Replacements in a nanobody against a bacterial AMP-binding enzyme C-terminal domain-containing protein

The nanobody covered a face of the target built mainly from β-strands, where aromatic and aliphatic side chains lay among charged ones, with a helix at one edge. The target was a bacterial AMP-binding enzyme C-terminal domain-containing protein, possibly just one domain of it. All structures and effects described here came from computation, and none was measured in an experiment.

Target sequence: MQLQVVEHQEPEISRTRDYLQTIHGVLNADVWTSGDKILARVEVNDWSILSDTDLRMACKKKLGAKLTPSLIMIERIIGERQRSAA

Starting nanobody: EVQLQESGGGLVQAGGSLRLSCAASGSTISTKMVGWYRQAPGKQREVVAVISSRGSTGYVDSVKGRFTISRDNAKNTVYLQMNSLKPEDTAVYYCNVIYPRLGIPGEWGKGTLVTVSS

Predicted structure:
């Protein structure tokens, strides 16, 4: 199965991206869908101890299971990060 | 445009291991996020593991601790090491480039069949 090029905008997953970006230590978040699953890539400060489990639990509590990513990839940004998380 | 070819599938007994390869041609994959997906008979294609251009990885819960995604940019190749295989891992496995801003994967290849017997 191949997705069409036409942009599918699910305004609900923007809530997931926006929420992730409010979390202390998060510098940036990208959120997208793959089939019926939500995936995320989250950039964090190098001092952050956030795990994918922590972020997924926070999303589930704040936004519910439907808007919680099935998988979160965490990238720790060393040395050249944004000063503010958001 | 990058072209991806999957290989390394086969028949293996439960508890066994396989290593899949995703060889890229046409352009470098070093700047791309890549995912491994699988499709079992009668089911939707689902993501199992992803790797960023920087080498950070992510896994769905059903494969975490058993599967390892990796990349070798010098060989323009992404791998999926599958250990402790279970019959429910039986599927055609595909790799693809992921474009998070667009939310669209690239074109799908033929995939490589993994059959896990009990």
């Amino acid at each position: 199965m191949q997705l069409q090029v036409v942009e599918h905008q699910e305004p609900e997953i923007s809530r997931t991206r926006d929420y992730l970006q409010t979390i202390h230590g998060v510098l940036n978040a990208d959120v997208w869908t793959s089939g019926d699953k939500i995936l995320a890539r989250v950039e964090v400060n190098d001092w952050s101890i956030l795990s994918d489990t922590d972020l997924r639990m926070a999303c589930k509590k704040k936004l519910g299971a439907k808007l919680t990513p099935s998988l979160i990839m965490i990238e720790r940004i060393i040395g050249e990060r944004q000063r503010s998380a958001a | 445009e990058v072209q991806l070819q999957e290989s390394g599938g086969g028949l293996v007994q439960a508890g066994g291991s396989l290593r899949l390869s995703c060889a890229a041609s046409g352009s470098t994959i070093s700047t791309k996020m890549v995912g491994w997906y699988r499709q079992a008979p009668g089911k939707q294609r689902e993501v199992v593991a992803v790797i960023s251009s920087r080498g950070s990885t992510g896994y769905v819960d059903s494969v975490k601790g058993r599967f390892t995604i990796s990349r070798d940019n010098a060989k323009n190749t992404v791998y999926l090491q599958m250990n402790s295989l279970k019959p429910e891992d039986t599927a055609v496995y595909y790799c693809n480039v992921i474009y998070p801003r667009l939310g669209i994967p690239g074109e799908w290849g033929k995939g490589t069949l993994v059959t896990v017997s009990s």

Residues are numbered sequentially along each chain, not by an antibody scheme. In the starting model, the binder's M33 in CDR1 rested against the target's W32, R41 and M73. From CDR2, V50 met the target's L71 and M73, while S52 and S56 lay by its M73 and E75. The CDR3 residues I98 and P100 leaned on the target's W32. In the framework, V47 contacted the target's L39, and D61 and K64 formed salt bridges with its helical R56 and D52, respectively. Each variant was made from the current lead, initially this design, and compared with it.

Variant 1. E107N gave a predicted loss and was set aside. The CDR3 glutamate had made no steady contact with the target, and the asparagine only grazed the target's M1. The binder also shifted position, so the glutamate may have mattered indirectly, through its charge or the shape of the loop.

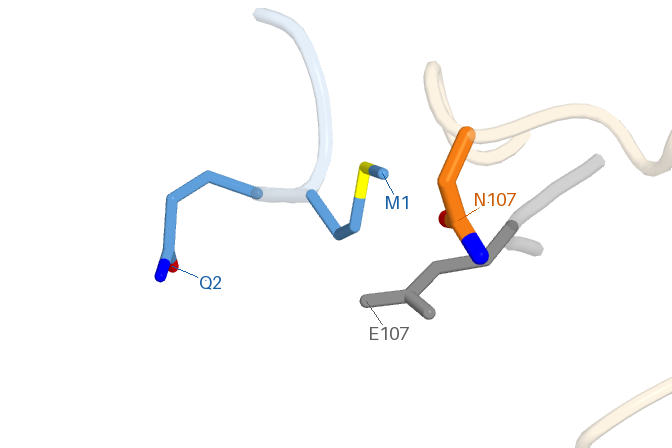
E107N is shown near the target's M1 and Q2, with the old side chain in gray, the new one in orange and target residues in blue. These views use one predicted model apiece and draw its polar contacts as dashes; only those that persist from model to model count as bonds in the text.

Variant 2. P105D left predicted binding about the same, and the lead was kept. Neither proline nor aspartate at this CDR3 position held a steady contact. As the binder moved, its V60 came against the target's L71 and its M33 left the target's R41, changes that may have offset each other.

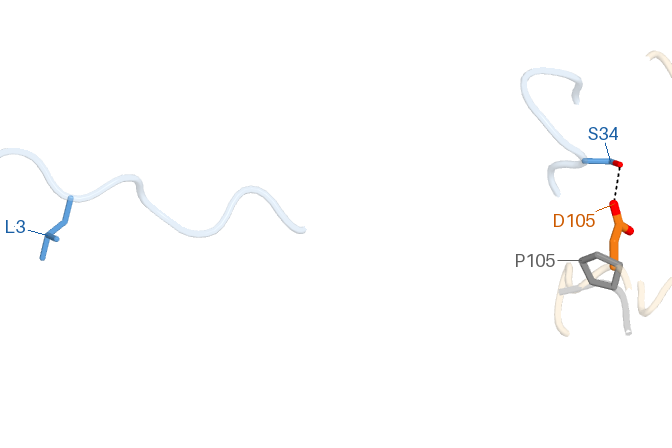
P105D is shown with the target's L3 and S34.

Variant 3. S52R was computed to be strongly unfavorable and was dropped. The CDR2 serine had sat against the target's M73 and hydrogen-bonded to its E75, whereas the arginine variant could not be placed on the target with confidence. Arginine might seem a natural partner for E75, but the site probably lacked room for it, and the target's R41 offered a like charge nearby.

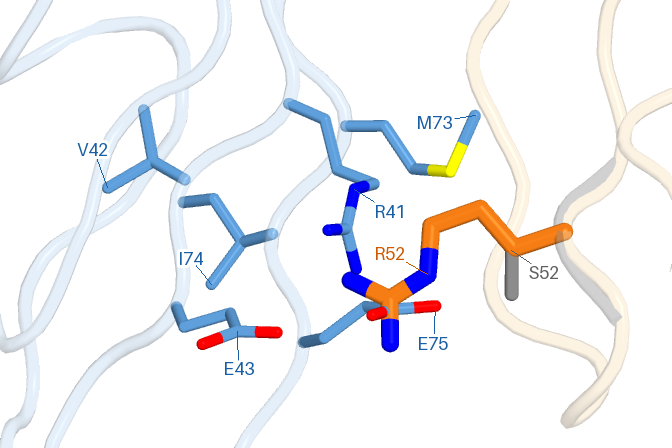
S52R is laid onto the earlier design's pose, with target residues including R41, M73 and E75.

Variant 4. Y59F was computed to be neutral and was not adopted. The CDR2 tyrosine had only brushed the target's L71, and phenylalanine brushed both S70 and L71. The hydroxyl apparently contributed little at this margin of the interface.

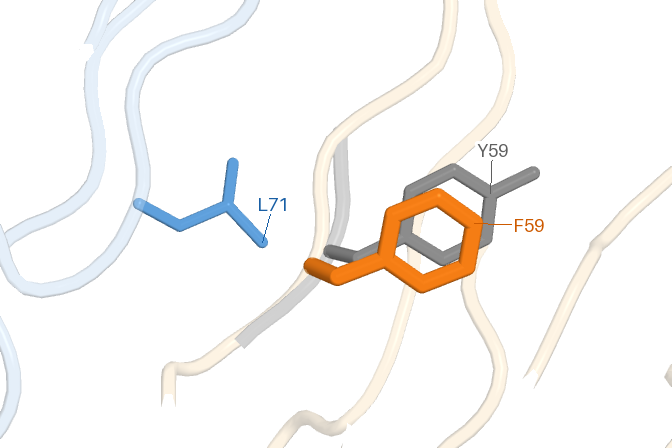
Y59F is shown beside the target's L71.

Variant 5. Y59S/P105V brought no appreciable predicted change, so the lead stayed. Serine kept the faint contact with the target's L71, and valine, like proline, found no steady partner. The binder's R101 settled against the target's D30 without evident net benefit. Neither the aromatic ring nor the proline seemed essential.

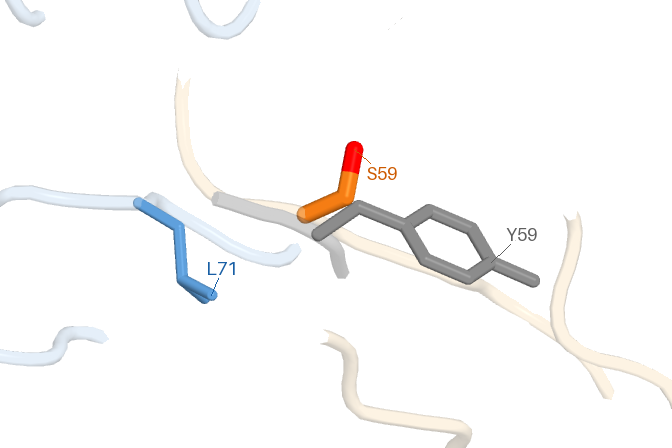
Y59S is shown beside the target's L71.

Variant 6. For S52D/P100D, the result was a large predicted loss, and the pair was discarded. The binder's S52 had engaged the target's M73 and E75, and P100 its W32, but the variant had no reliable modelled placement. One aspartate may have been repelled by E75, while the other was a poor substitute for a nonpolar ring against tryptophan. Their separate effects could not be distinguished.

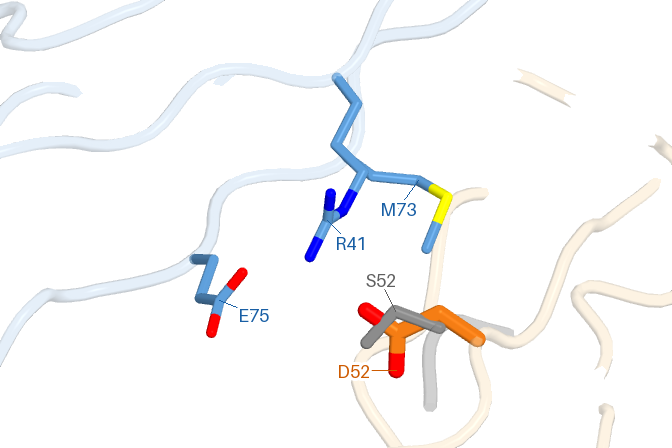
S52D is shown with the target's R41, M73 and E75.

Variant 7. Y59I/E107R was computed to be unfavorable and was not kept. Isoleucine skimmed the target's L71 as tyrosine had, position 107 still lacked a steady contact, and the binder shifted. The contacts did not explain the loss. Variant 1 made removal of E107 a plausible cause, although the isoleucine could also have contributed.

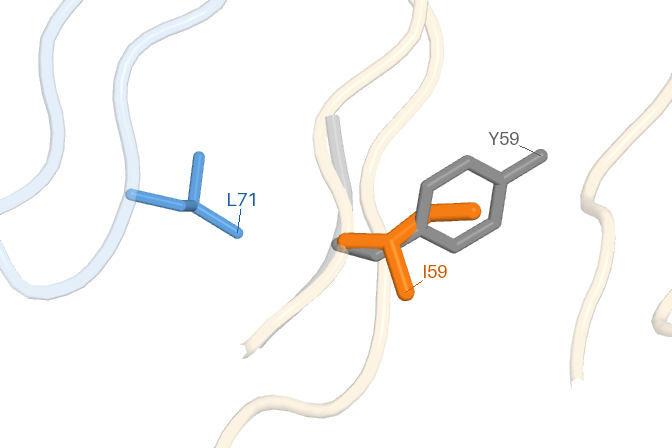
Y59I is shown beside the target's L71.

Variant 8. V50L produced a predicted gain and became the current lead. Valine in CDR2 had contacted the target's L71 and M73; leucine kept L71 and reached W32 in place of M73. The binder shifted, bringing its V60 against L71 as well. Leucine is one carbon longer and probably filled this hydrophobic patch better. The V60 contact seemed insufficient on its own, having also appeared in the neutral variant 2.

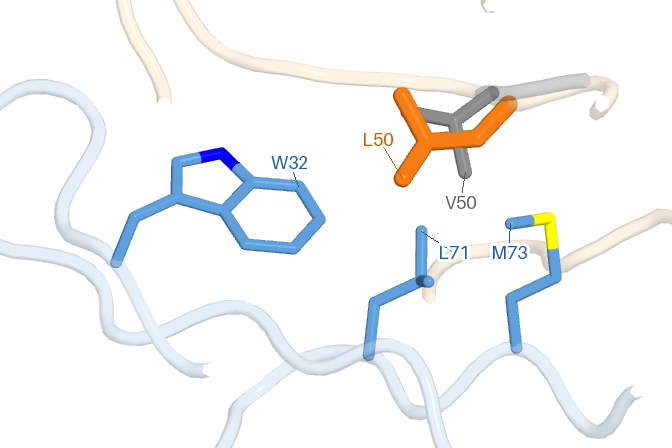
V50L is shown among the target's W32, L71 and M73.

Variant 9. S56R/G58A caused a large predicted loss and was rejected. The binder's new arginine kept the serine's contact with the target's E75 and hydrogen-bonded to the backbone of I74, but came close to the like-charged R76. Alanine pressed on the target's L71 and M73, which glycine had hardly reached. Meanwhile, the binder's L50 traded W32 for M73, and V60 left L71. Repulsion, or added bulk disturbing the fit of CDR2, may have outweighed the new contacts.

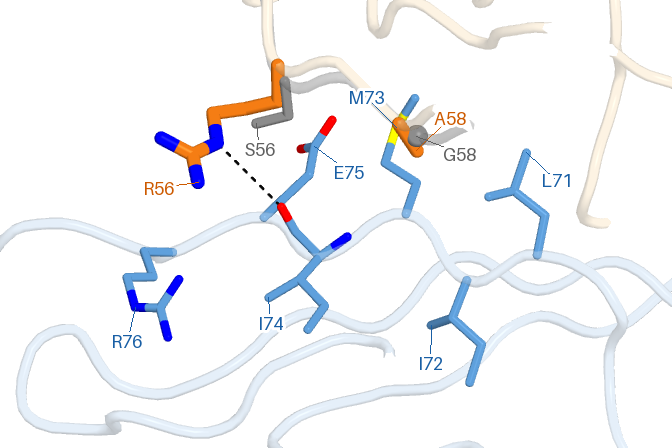
S56R/G58A is shown along the target's residues L71 to R76.

Variant 10. I98V/L102E was computed to be favorable, and both CDR3 replacements were carried forward alongside V50L. Valine rested on the target's W32 as isoleucine had, and neither leucine nor glutamate at 102 had a steady partner. The contacts therefore offered no explanation. A smaller side chain may have suited W32, or glutamate may have suited a solvent-facing position, but neither replacement was tested alone.

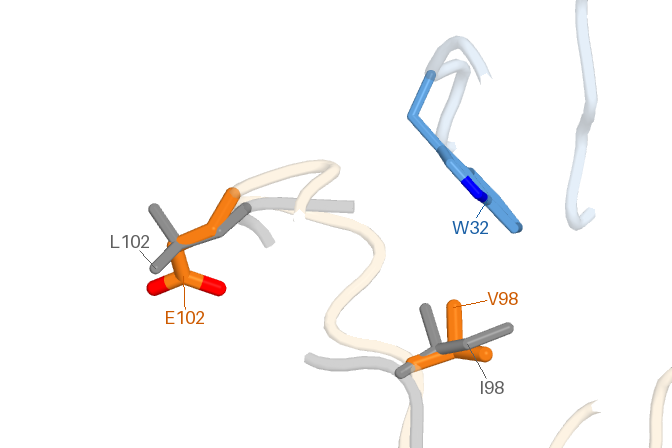
I98V/L102E is shown with the target's W32.

Variant 11. Y59F, now made in the updated lead, again had no clear predicted effect and was left out. Tyrosine's glancing contact with the target's L71 once more became a glancing contact with S70 and L71, consistent with a peripheral role.

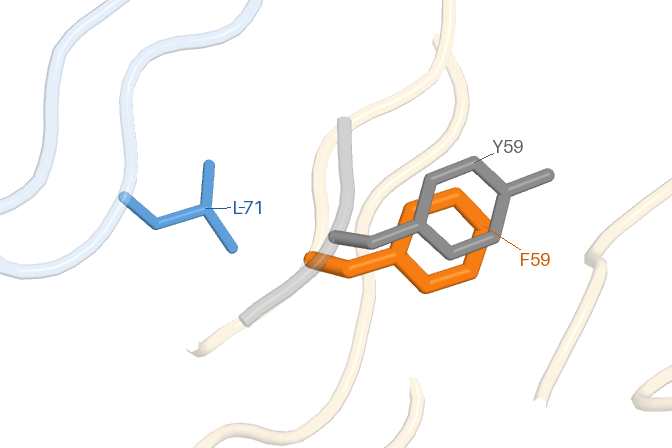
Y59F is shown next to the target's L71.

Variant 12. With P100F came a predicted loss, so proline was retained. It had contacted the target's W32, whereas phenylalanine spread over D30, W32 and R41, and the binder moved. Broader contact was not better here. The large ring may have crowded the charged residues, or CDR3 may have needed proline's rigidity.

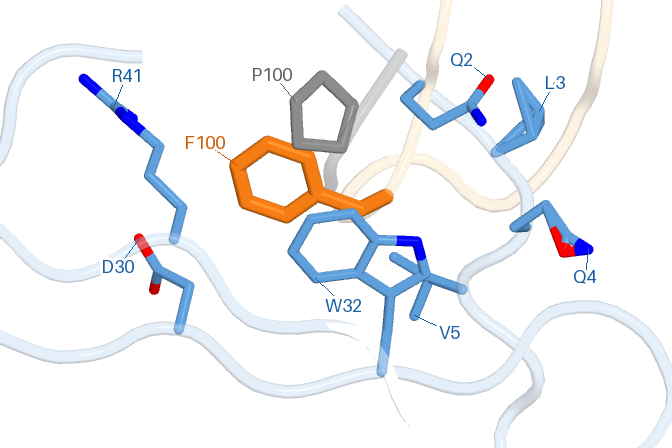
P100F is shown with target residues including D30, W32 and R41.

Variant 13. R54L/S56L was computed to be highly unfavorable and went no further. In the lead, R54 of CDR2 formed a salt bridge with the target's E75, which leucine only grazed. The leucine at 56 added the target's I74 to the serine's contacts with M73 and E75. The binder's L50 gained M73, but its M33 lost R41, and its S52 lost both M73 and the hydrogen bond to E75. Exchanging the carboxylate's polar partners for nonpolar neighbors was a likely cost.

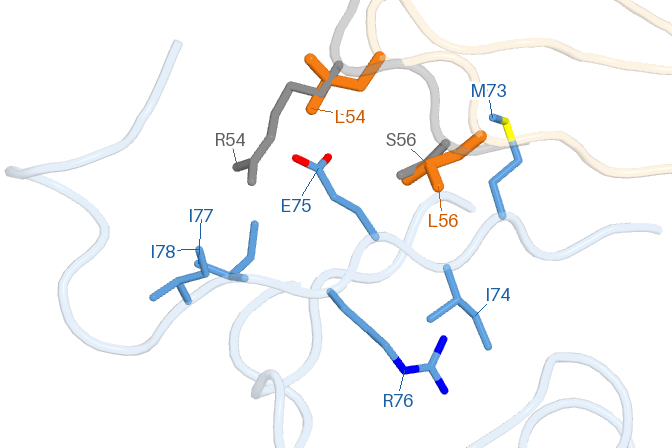
R54L/S56L is shown along the target's residues M73 to I78.

Variant 14. I29L/L50V led to a large predicted loss, leaving the lead in place. Position 29 in CDR1 had no steady contact with either side chain. Restoring valine at 50 gave up the target's W32 for M73, while the binder's S52 and S56 lost M73 and its V60 lost L71. This agreed with the preference for leucine in variant 8, though I29L may have deepened the loss.

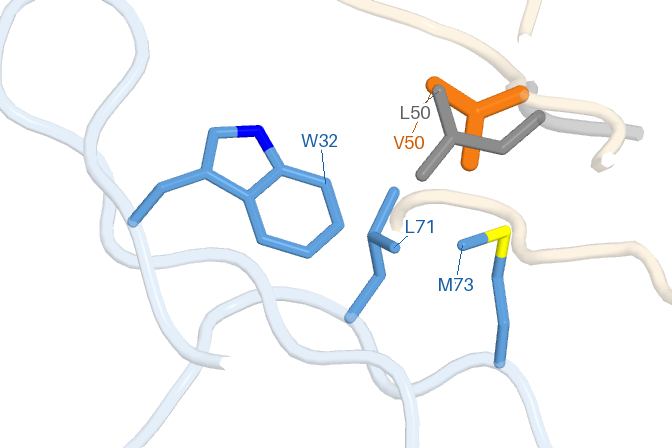
L50V is shown among the target's W32, L71 and M73.

Variant 15. I51L was computed to be unfavorable and was not taken up. Both side chains made only marginal contact with the target's M73, so the contacts did not account for the result. The β-branched isoleucine may have better supported CDR2 from within.

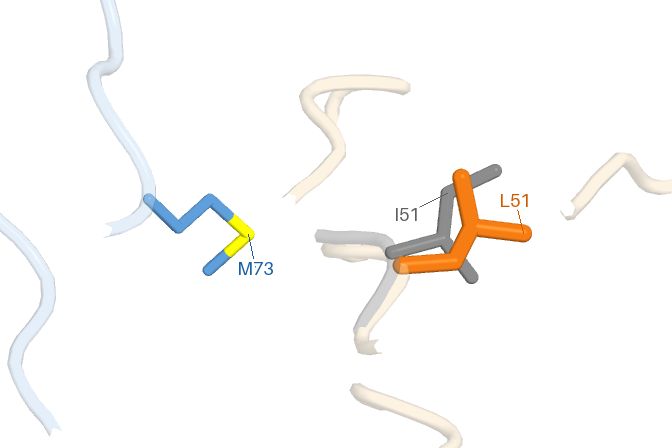
I51L is shown near the target's M73.

Variant 16. S52W/G103K resulted in a large predicted loss and was discarded. Tryptophan still hydrogen-bonded to the target's E75 but lay against R41 instead of M73. In CDR3, glycine had brushed the target's W32 and T33, and lysine brushed only T33. The binder's M33 lost R41 and its S56 lost M73, although L50 gained M73. Bulk at 52 probably displaced its neighbors, but the lysine's share remained unknown.

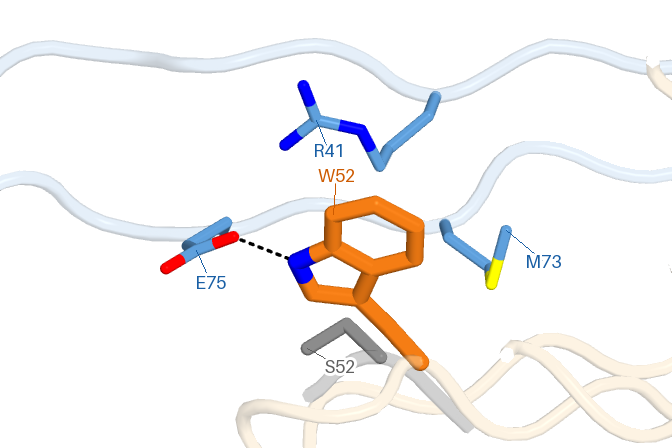
S52W is shown with the target's R41, M73 and E75.

The best design overall was variant 10, carrying V50L/I98V/L102E. It showed a large predicted gain over the start and had a confidently modelled interface.

Final nanobody: EVQLQESGGGLVQAGGSLRLSCAASGSTISTKMVGWYRQAPGKQREVVALISSRGSTGYVDSVKGRFTISRDNAKNTVYLQMNSLKPEDTAVYYCNVVYPREGIPGEWGKGTLVTVSS

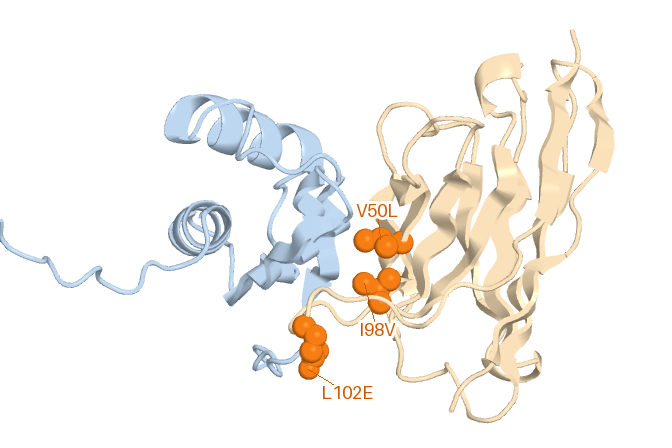
The whole final complex is shown with the target in pale blue, the binder in pale orange and the side chains that differ from the start as orange spheres.

For this target, the predictions favored moderately sized nonpolar side chains over the hydrophobic patch of W32, L71 and M73. The binder supplied these with M33, L50, V60, V98 and P100, with V47 covering the nearby L39. The target's E75 was best served by a small hydrogen-bonding serine at binder position 52, an arginine at 54 and a serine at 56. Further modelled salt bridges joined the binder's R101, D61 and K64 to the target's D30, R56 and D52, respectively, though none of these was tested by replacement.

Binder positions 59 and 105 appeared fairly tolerant, whereas I51 and E107 were best kept despite making little or no contact. The predictions argued against bulk or charge at 52, phenylalanine at 100, and the tested pairs that enlarged 56. Added contacts were of no predicted benefit when they came at the expense of the fit around the target's W32, M73 and E75.